# Substitutions in a nanobody against a phosphocarrier protein

Target, a phosphocarrier protein from Gammaproteobacteria: MNRHSCTLLISNKRGLHARASASLASLAACFPCDIGLGPSPEQLCNAKNILEVMMLAASPGTELHLCAEGEQAAEAVSALQQLVNDRFNEDQDSPTKP

Starting nanobody (VHH): QVQLVESGGGLVQAGDSLRLACAASGITINSYTMGWFRQAPGKEREYIARIMRGGDNTYYADSVKGRYTISRDNAKNTAYLQMNSLKPEDTANYYCAASKLFLPGDEEDRYDYWGQGTQVTVSS

In silico complex, binder last:
Amino acid sequence: MNRHSCTLLISNKRGLHARASASLASLAACFPCDIGLGPSPEQLCNAKNILEVMMLAASPGTELHLCAEGEQAAEAVSALQQLVNDRFNEDQDSPTKP
Amino acid sequence: QVQLVESGGGLVQAGDSLRLACAASGITINSYTMGWFRQAPGKEREYIARIMRGGDNTYYADSVKGRYTISRDNAKNTAYLQMNSLKPEDTANYYCAASKLFLPGDEEDRYDYWGQGTQVTVSS
Repeated sequence: MNRHSCTLLISNKRGLHARASASLASLAACFPCDIGLGPSPEQLCNAKNILEVMMLAASPGTELHLCAEGEQAAEAVSALQQLVNDRFNEDQDSPTKP
Repeated sequence: QVQLVESGGGLVQAGDSLRLACAASGITINSYTMGWFRQAPGKEREYIARIMRGGDNTYYADSVKGRYTISRDNAKNTAYLQMNSLKPEDTANYYCAASKLFLPGDEEDRYDYWGQGTQVTVSS
């Protein structure tokens, strides 16, 4: 079983609101593996489904489990962790550049 | 009430093909990960294949990879297992299962609903 997991810390100012959830789901959809996201390994939603991701209602400071299974699972985990660590490219420490 | 009913089993010769069906009621199969397991006489129940909700990704046990194909028809609320190039060692009672979990993997205790099974016998 090609299964990889990590813990994500939601740290962008607005949390998993609609735009952040869409970014996460869109990136997840680039990978052939199945990707679950949720508060515990037993409560994973489909990370490729924008509505399910939004329903997590994760605020800043929330830790989520990310689990990927199948082809390119390690790459998927790494990419999604980077997106979350980059705060979905939303946050204000970037000067509001153009 | 959830019910899974397998059909399509029977007696076939080595090298033949069969298609098993799993008709579901009480759930919408597109919202569940559906799996197939089998149990040969005197052995533990063995994971065969699963099809994931929401993305239709499929996974197979090494023993059947390349020979079996799992699929579903949401309009008929039915999952299928196409079995090609059957061997005598594929002889077993085949079970359909459904899981409430998104990623249940290959562990039978992560599947919540089970059919009663359909027998497949492959003679030499």

The target's site spans strand residues (including Arg3, Asp34, Ile35 and Cys67 to Glu69), a loop from Pro41 to Asn46, and helical Glu52. Numbering is sequential along each chain, and residues belong to the binder unless assigned to the target. All structures and outcomes here are computed, not measured.

## Mutant 1

Problem. In CDR3, Leu101 rests against target Glu42, while Asp109 has no lasting contact. Do serine in place of Leu101 and glutamate in place of Asp109 push predicted affinity up or down?

Solution. Up, and this mutant becomes the reference, the best design so far and the base for further substitutions. Ser101 keeps the contact and hydrogen-bonds to the backbone of target Pro41. A small polar residue may suit this loop, though neither substitution is tested alone.

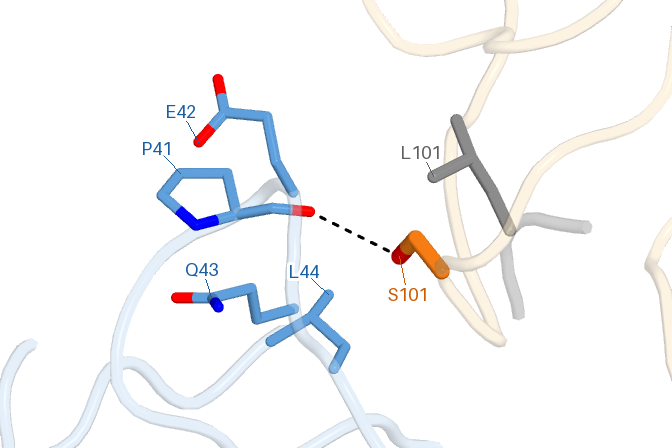
Serine (orange) in place of Leu101 (gray), with target Pro41 to Leu44 (blue). These views use one predicted model apiece and draw its polar contacts as dashes; the discussion ignores those that don't recur across predictions.

## Mutant 2

Problem. Asn57 in CDR2 hydrogen-bonds to target Asp34, and Ser101 to target Pro41. How do tyrosine in place of Asn57 and arginine in place of Ser101 affect the computed favourability of binding?

Solution. It falls sharply. No reliable binding geometry emerges. Either bulky newcomer could disrupt a hydrogen bond.

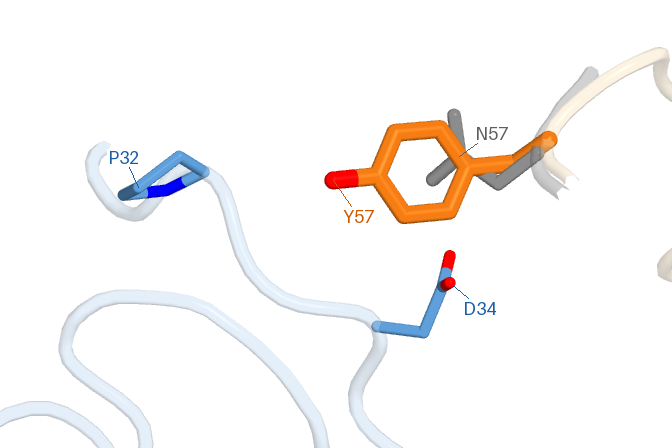
Tyrosine in place of Asn57, overlaid on the earlier pose, with target Pro32 and Asp34.

## Mutant 3

Problem. Asp106 in CDR3 has no steady target partner. Is glutamate in its place likely to hurt the interaction?

Solution. No, predicted binding stays about the same, and the reference stands. Glu106 approaches the like-charged target Glu69, so its extra reach seems to offer nothing.

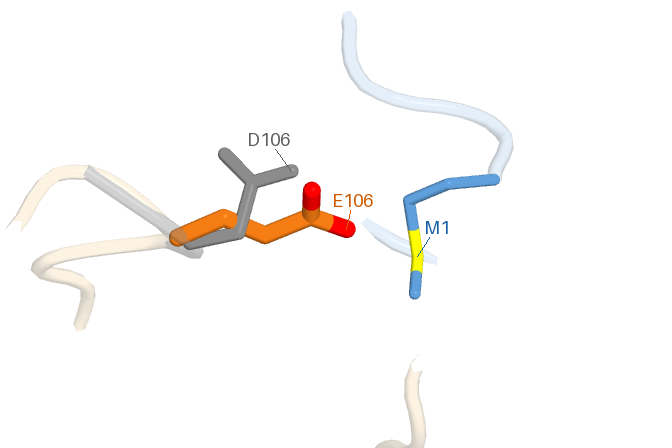
Glutamate in place of Asp106, with target Met1.

## Mutant 4

Problem. Leu103 in CDR3 nestles against target Asp34, Ile35 and Cys67 to Glu69, and its backbone hydrogen-bonds to target Arg3. Does glutamine in its place strengthen or weaken the modelled complex?

Solution. It weakens it greatly. Gln103 trades those contacts for a hydrogen bond to the backbone of target Asp34. This strand surface apparently prefers nonpolar packing.

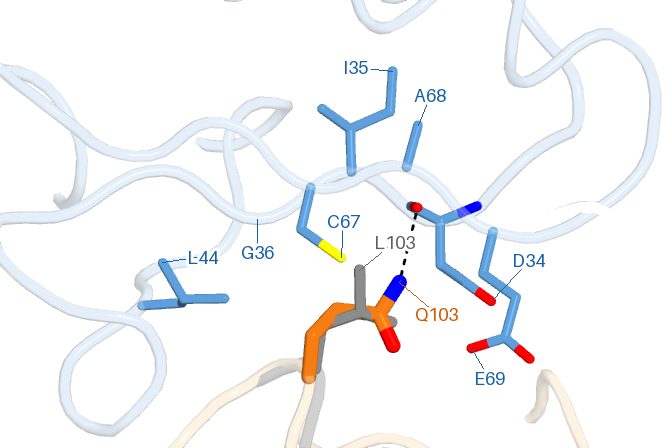
Glutamine in place of Leu103, with target Asp34, Ile35 and Cys67.

## Mutant 5

Problem. Pro104 in CDR3 grazes target Arg3. With serine in its place, is predicted binding tightened or loosened?

Solution. Loosened. Ser104 hydrogen-bonds to the backbone of target Pro41, but Ser101 and Leu103 lose their hydrogen bonds. Proline's rigidity may hold these neighbours in position.

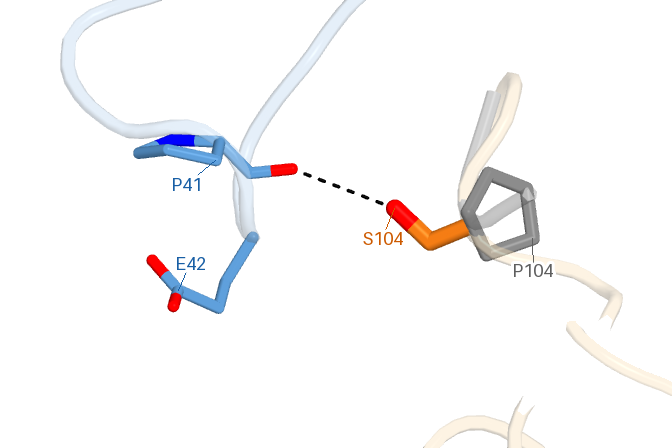
Serine in place of Pro104, with target Pro41 and Glu42.

## Mutant 6

Problem. Asn57 bonds to target Asp34. Phe102 in CDR3 lies against target Asp34, Ile35, Cys45 and Asn46, pairing backbones with target Leu44. Can isoleucine in place of Asn57 and leucine in place of Phe102 be regarded as beneficial?

Solution. No, they are predicted to be detrimental. The binder docks differently, with Leu102 on target Asp34 and Cys67 to Glu69, and Ile57 brushing target Leu44. Losing either the ring or the amide could explain the shift.

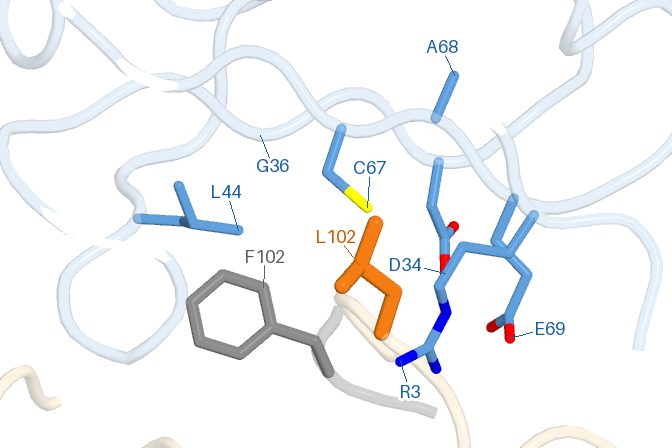
Leucine in place of Phe102, the old binder overlaid on the new pose, with target Asp34 and Cys67 to Glu69.

## Mutant 7

Problem. Arg53 in CDR2 forms a salt bridge with target Glu52, and Asn57 bonds to target Asp34. Do histidine in place of Arg53 and tyrosine in place of Asn57 raise or lower expected affinity?

Solution. They lower it steeply, leaving no trustworthy pose. Histidine, shorter and mostly neutral, probably cannot keep the bridge, but tyrosine may also be responsible.

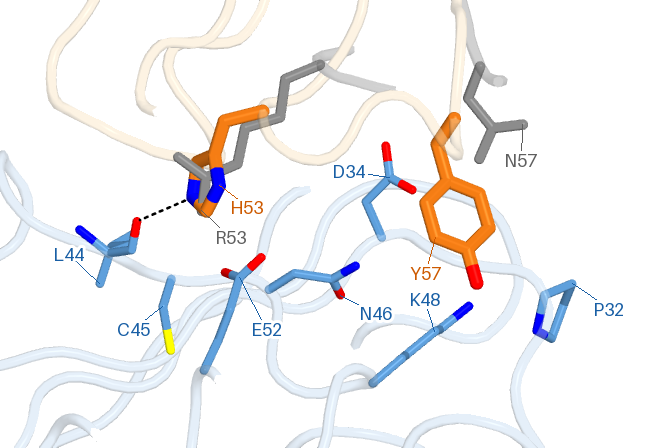
Histidine in place of Arg53 and tyrosine in place of Asn57, with target Asp34 and Glu52.

## Mutant 8

Problem. Arg53 pairs with target Glu52, and Pro104 skims target Arg3. How does computed favourability respond to lysine in place of Arg53 and glycine in place of Pro104?

Solution. It goes down. Neither newcomer holds a target contact, and Leu103 loses its backbone hydrogen bond. Lysine's shorter reach, glycine's flexibility or both may be responsible.

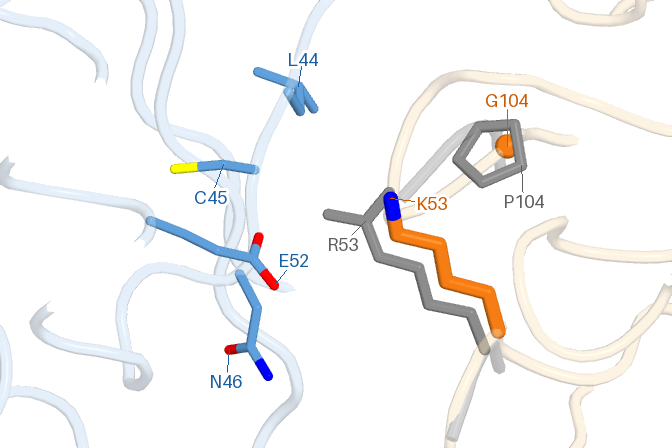
Lysine in place of Arg53 and glycine in place of Pro104, with target Leu44 and Glu52.

## Mutant 9

Problem. Leu103 sits on the target strands around Ile35 and Cys67. Is phenylalanine in its place likely to hurt?

Solution. Yes, predicted binding suffers. The ring packs widely but loses target Ile35, and the hydrogen bonds from positions 101 to 103 disappear. Its bulk probably displaces CDR3.

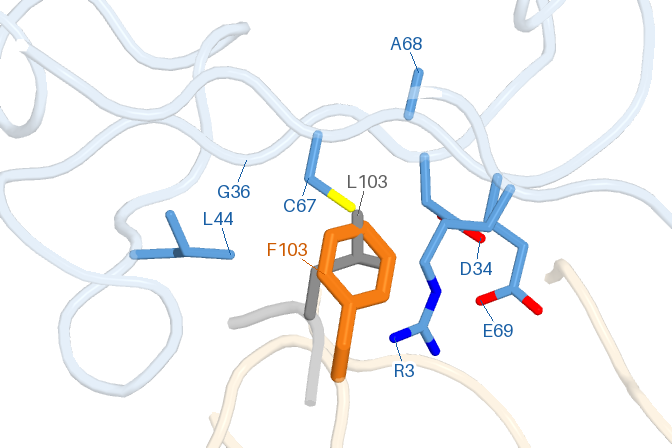
Phenylalanine in place of Leu103, with target Arg3, Leu44 and Cys67.

## Mutant 10

Problem. Ser101 bonds to target Pro41 and touches target Glu42. Does glycine in its place strengthen or weaken the modelled complex?

Solution. It weakens it. Gly101 only brushes target Glu42 and Leu44, suggesting that serine's hydroxyl, or its less flexible backbone, matters.

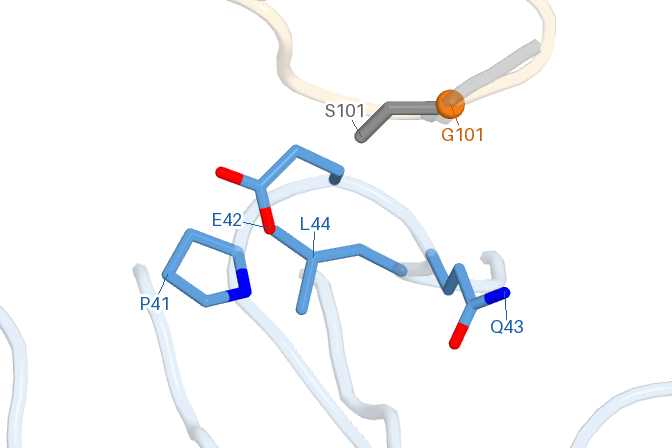
Glycine in place of Ser101, with target Pro41 to Leu44.

## Mutant 11

Problem. Gly105 in CDR3 lightly touches target Arg3 and Glu69. With glutamate in its place, is predicted binding tightened or loosened?

Solution. Seemingly neither, so glycine stays. Glu105 leans on target Arg3 while Leu103 loses its hydrogen bond and some packing, changes that may cancel.

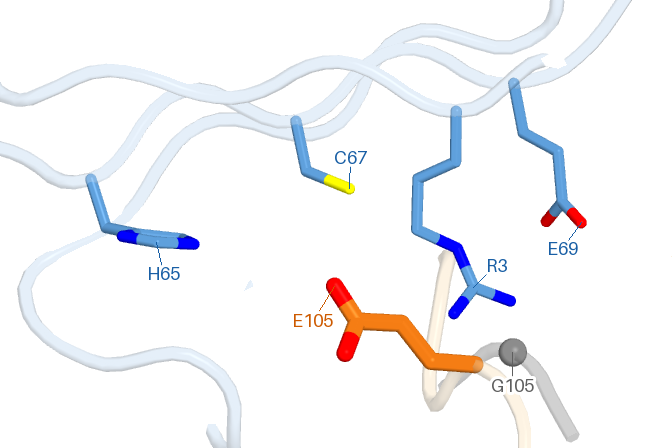
Glutamate in place of Gly105, with target Arg3 and Glu69.

## Mutant 12

Problem. Leu103 covers a target patch that includes acidic Asp34 and Glu69. Can arginine in its place be considered beneficial?

Solution. No, it is predicted to be severely detrimental. No dependable pose remains. Despite the nearby acids, a long charged side chain seems unable to replace leucine's snug fit.

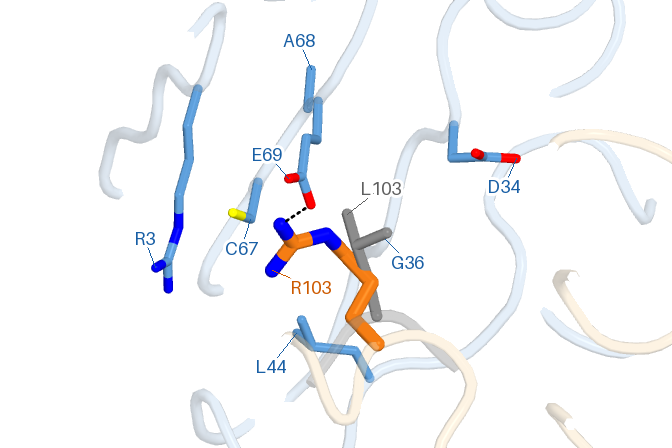
Arginine in place of Leu103, with target Asp34, Cys67 and Glu69.

## Mutant 13

Problem. Arg110 in CDR3 rests on target Pro41 and Glu42, close to target Arg3. Does glutamate in its place push predicted affinity up or down?

Solution. Up, making this the new reference. Glu110 only grazes those residues, so the gain plausibly comes from relieving repulsion between the arginines.

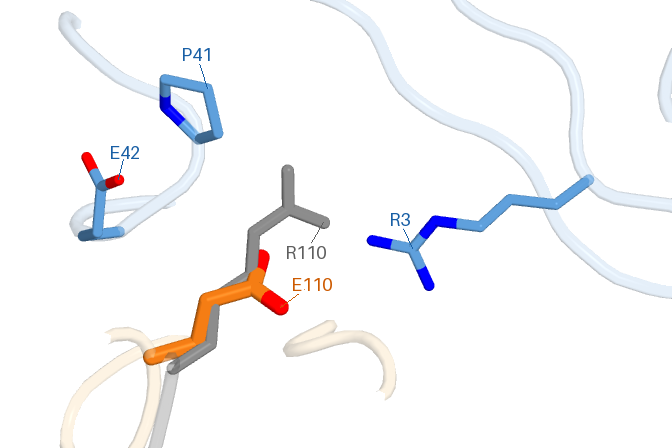
Glutamate in place of Arg110, with target Arg3, Pro41 and Glu42.

## Mutant 14

Problem. Met52 in CDR2 scarcely reaches target Asp34 in the reference. How does leucine in its place affect the computed favourability of binding?

Solution. It goes up, and leucine joins the reference. Leu52 settles against target Asp34, perhaps because a branched, less flexible side chain packs more steadily.

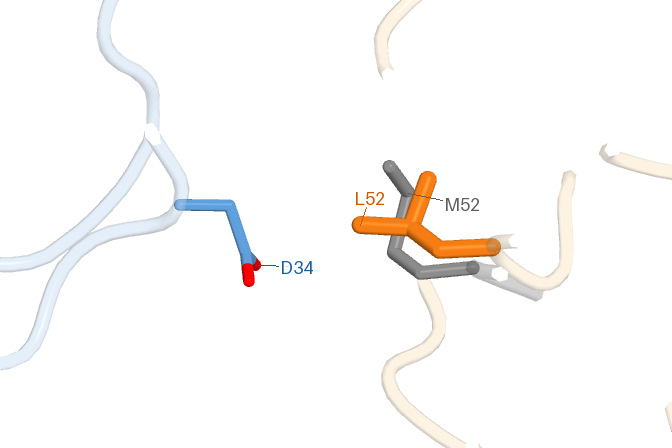
Leucine in place of Met52, with target Asp34.

## Mutant 15

Problem. Asn57 bonds to target Asp34, and Asp106 now touches target Met1. Are tyrosines in place of Asn57 and Asp106 likely to hurt?

Solution. Yes, predicted binding worsens. Tyr106 keeps its contact and hydrogen-bonds to target Glu69, but Tyr57 merely skims target Asp34. The lost hydrogen bond may outweigh the new one.

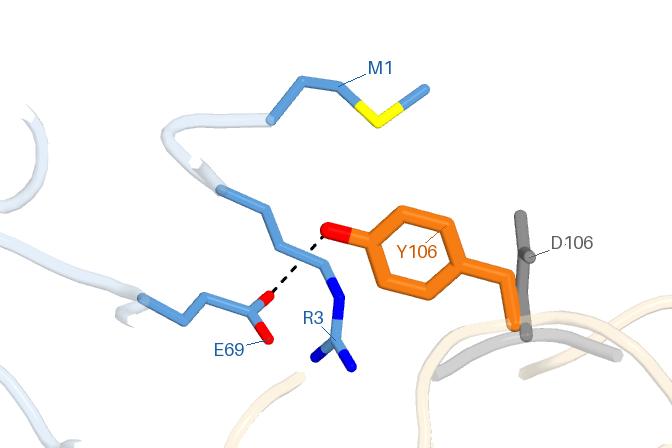
Tyrosine in place of Asp106, with target Met1, Arg3 and Glu69.

## Mutant 16

Problem. Asp106 lies against target Met1. Does arginine in its place strengthen or weaken the modelled complex?

Solution. It does neither appreciably, and the reference stands. Arg106 finds no lasting partner, suggesting that charge matters little here.

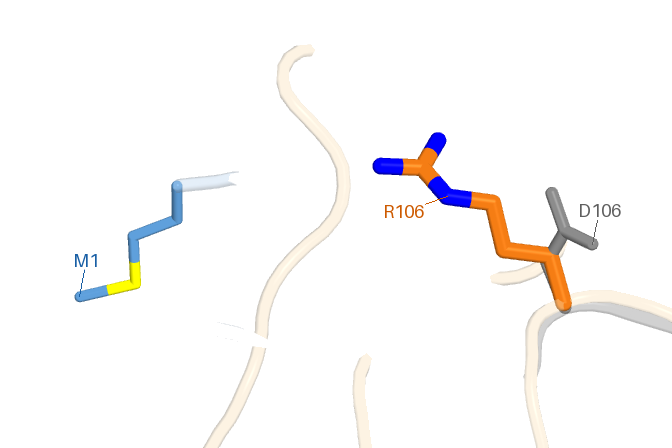
Arginine in place of Asp106, with target Met1.

## Mutant 17

Problem. Leu103 retains its contacts with the target strands now that Leu52 and Glu110 are present. With arginine in its place, is predicted binding tightened or loosened?

Solution. Greatly loosened, again without a credible pose. Gains elsewhere apparently cannot make up for leucine's packing.

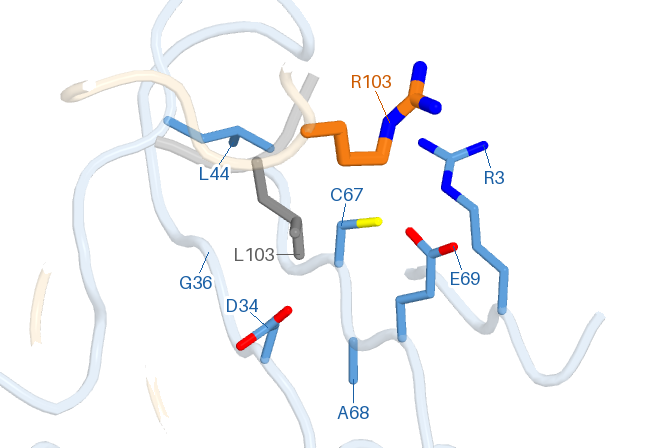
Arginine in place of Leu103, with target Arg3, Asp34 and Cys67.

## Mutant 18

Problem. Tyr59 in CDR2 packs against and hydrogen-bonds to target Asp34 and Glu69, and Pro104's backbone now bonds to target Arg3. Can asparagine in place of Tyr59 and phenylalanine in place of Pro104 count as beneficial?

Solution. No, they are predicted to be highly detrimental. The binder cannot be placed reliably. Losing tyrosine's reach, proline's rigidity or both could be the cause.

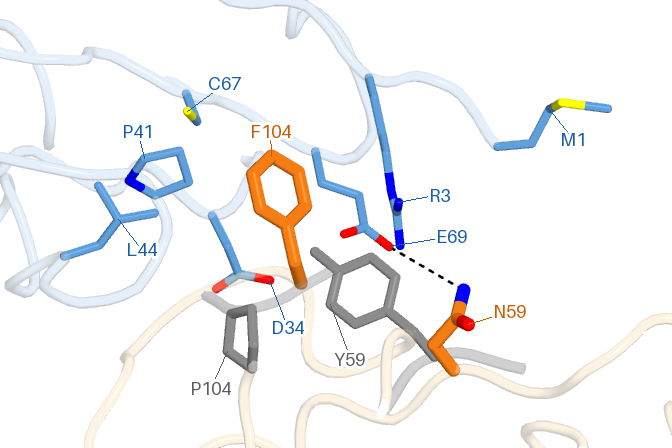
Asparagine in place of Tyr59 and phenylalanine in place of Pro104, with target Arg3, Asp34 and Glu69.

## What the target wants

The best design is mutant 14: QVQLVESGGGLVQAGDSLRLACAASGITINSYTMGWFRQAPGKEREYIARILRGGDNTYYADSVKGRYTISRDNAKNTAYLQMNSLKPEDTANYYCAASKSFLPGDEEEEYDYWGQGTQVTVSS

It carries Leu52, Ser101, Glu109 and Glu110, and is predicted to bind far better than the start, with a confidently modelled interface.

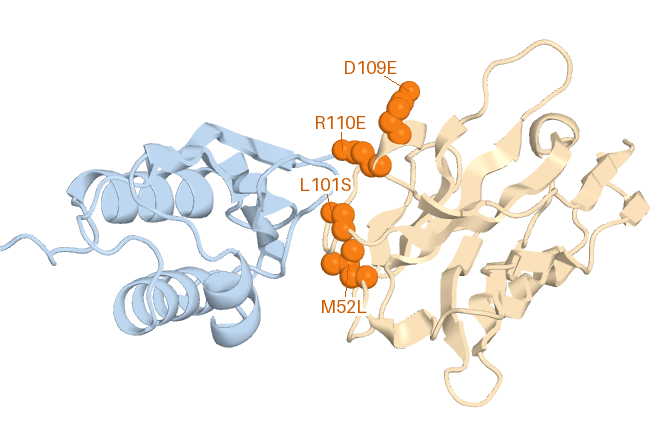
The final complex, with the target pale blue, the binder pale orange and substituted side chains as orange spheres.

In CDR3, the predictions favour small, polar Ser101 against the target loop, compact, nonpolar Leu103 on the strands, and rigid Pro104 beside it. Near target Arg3, they prefer glutamate to arginine at position 110. In CDR2, they favour Leu52 against target Asp34.

Aromatic Phe102 and Tyr59, hydrogen-bonding Asn57 and salt-bridging Arg53 also look worth keeping, although each is changed only alongside another residue. Arg50's bridge to target Glu69 is untested, and positions 105 and 106 tolerate the single substitutions tried.

The predictions argue against polar, charged or aromatic side chains at 103, glycine at 101, replacing Pro104, and probably bulky residues at 57.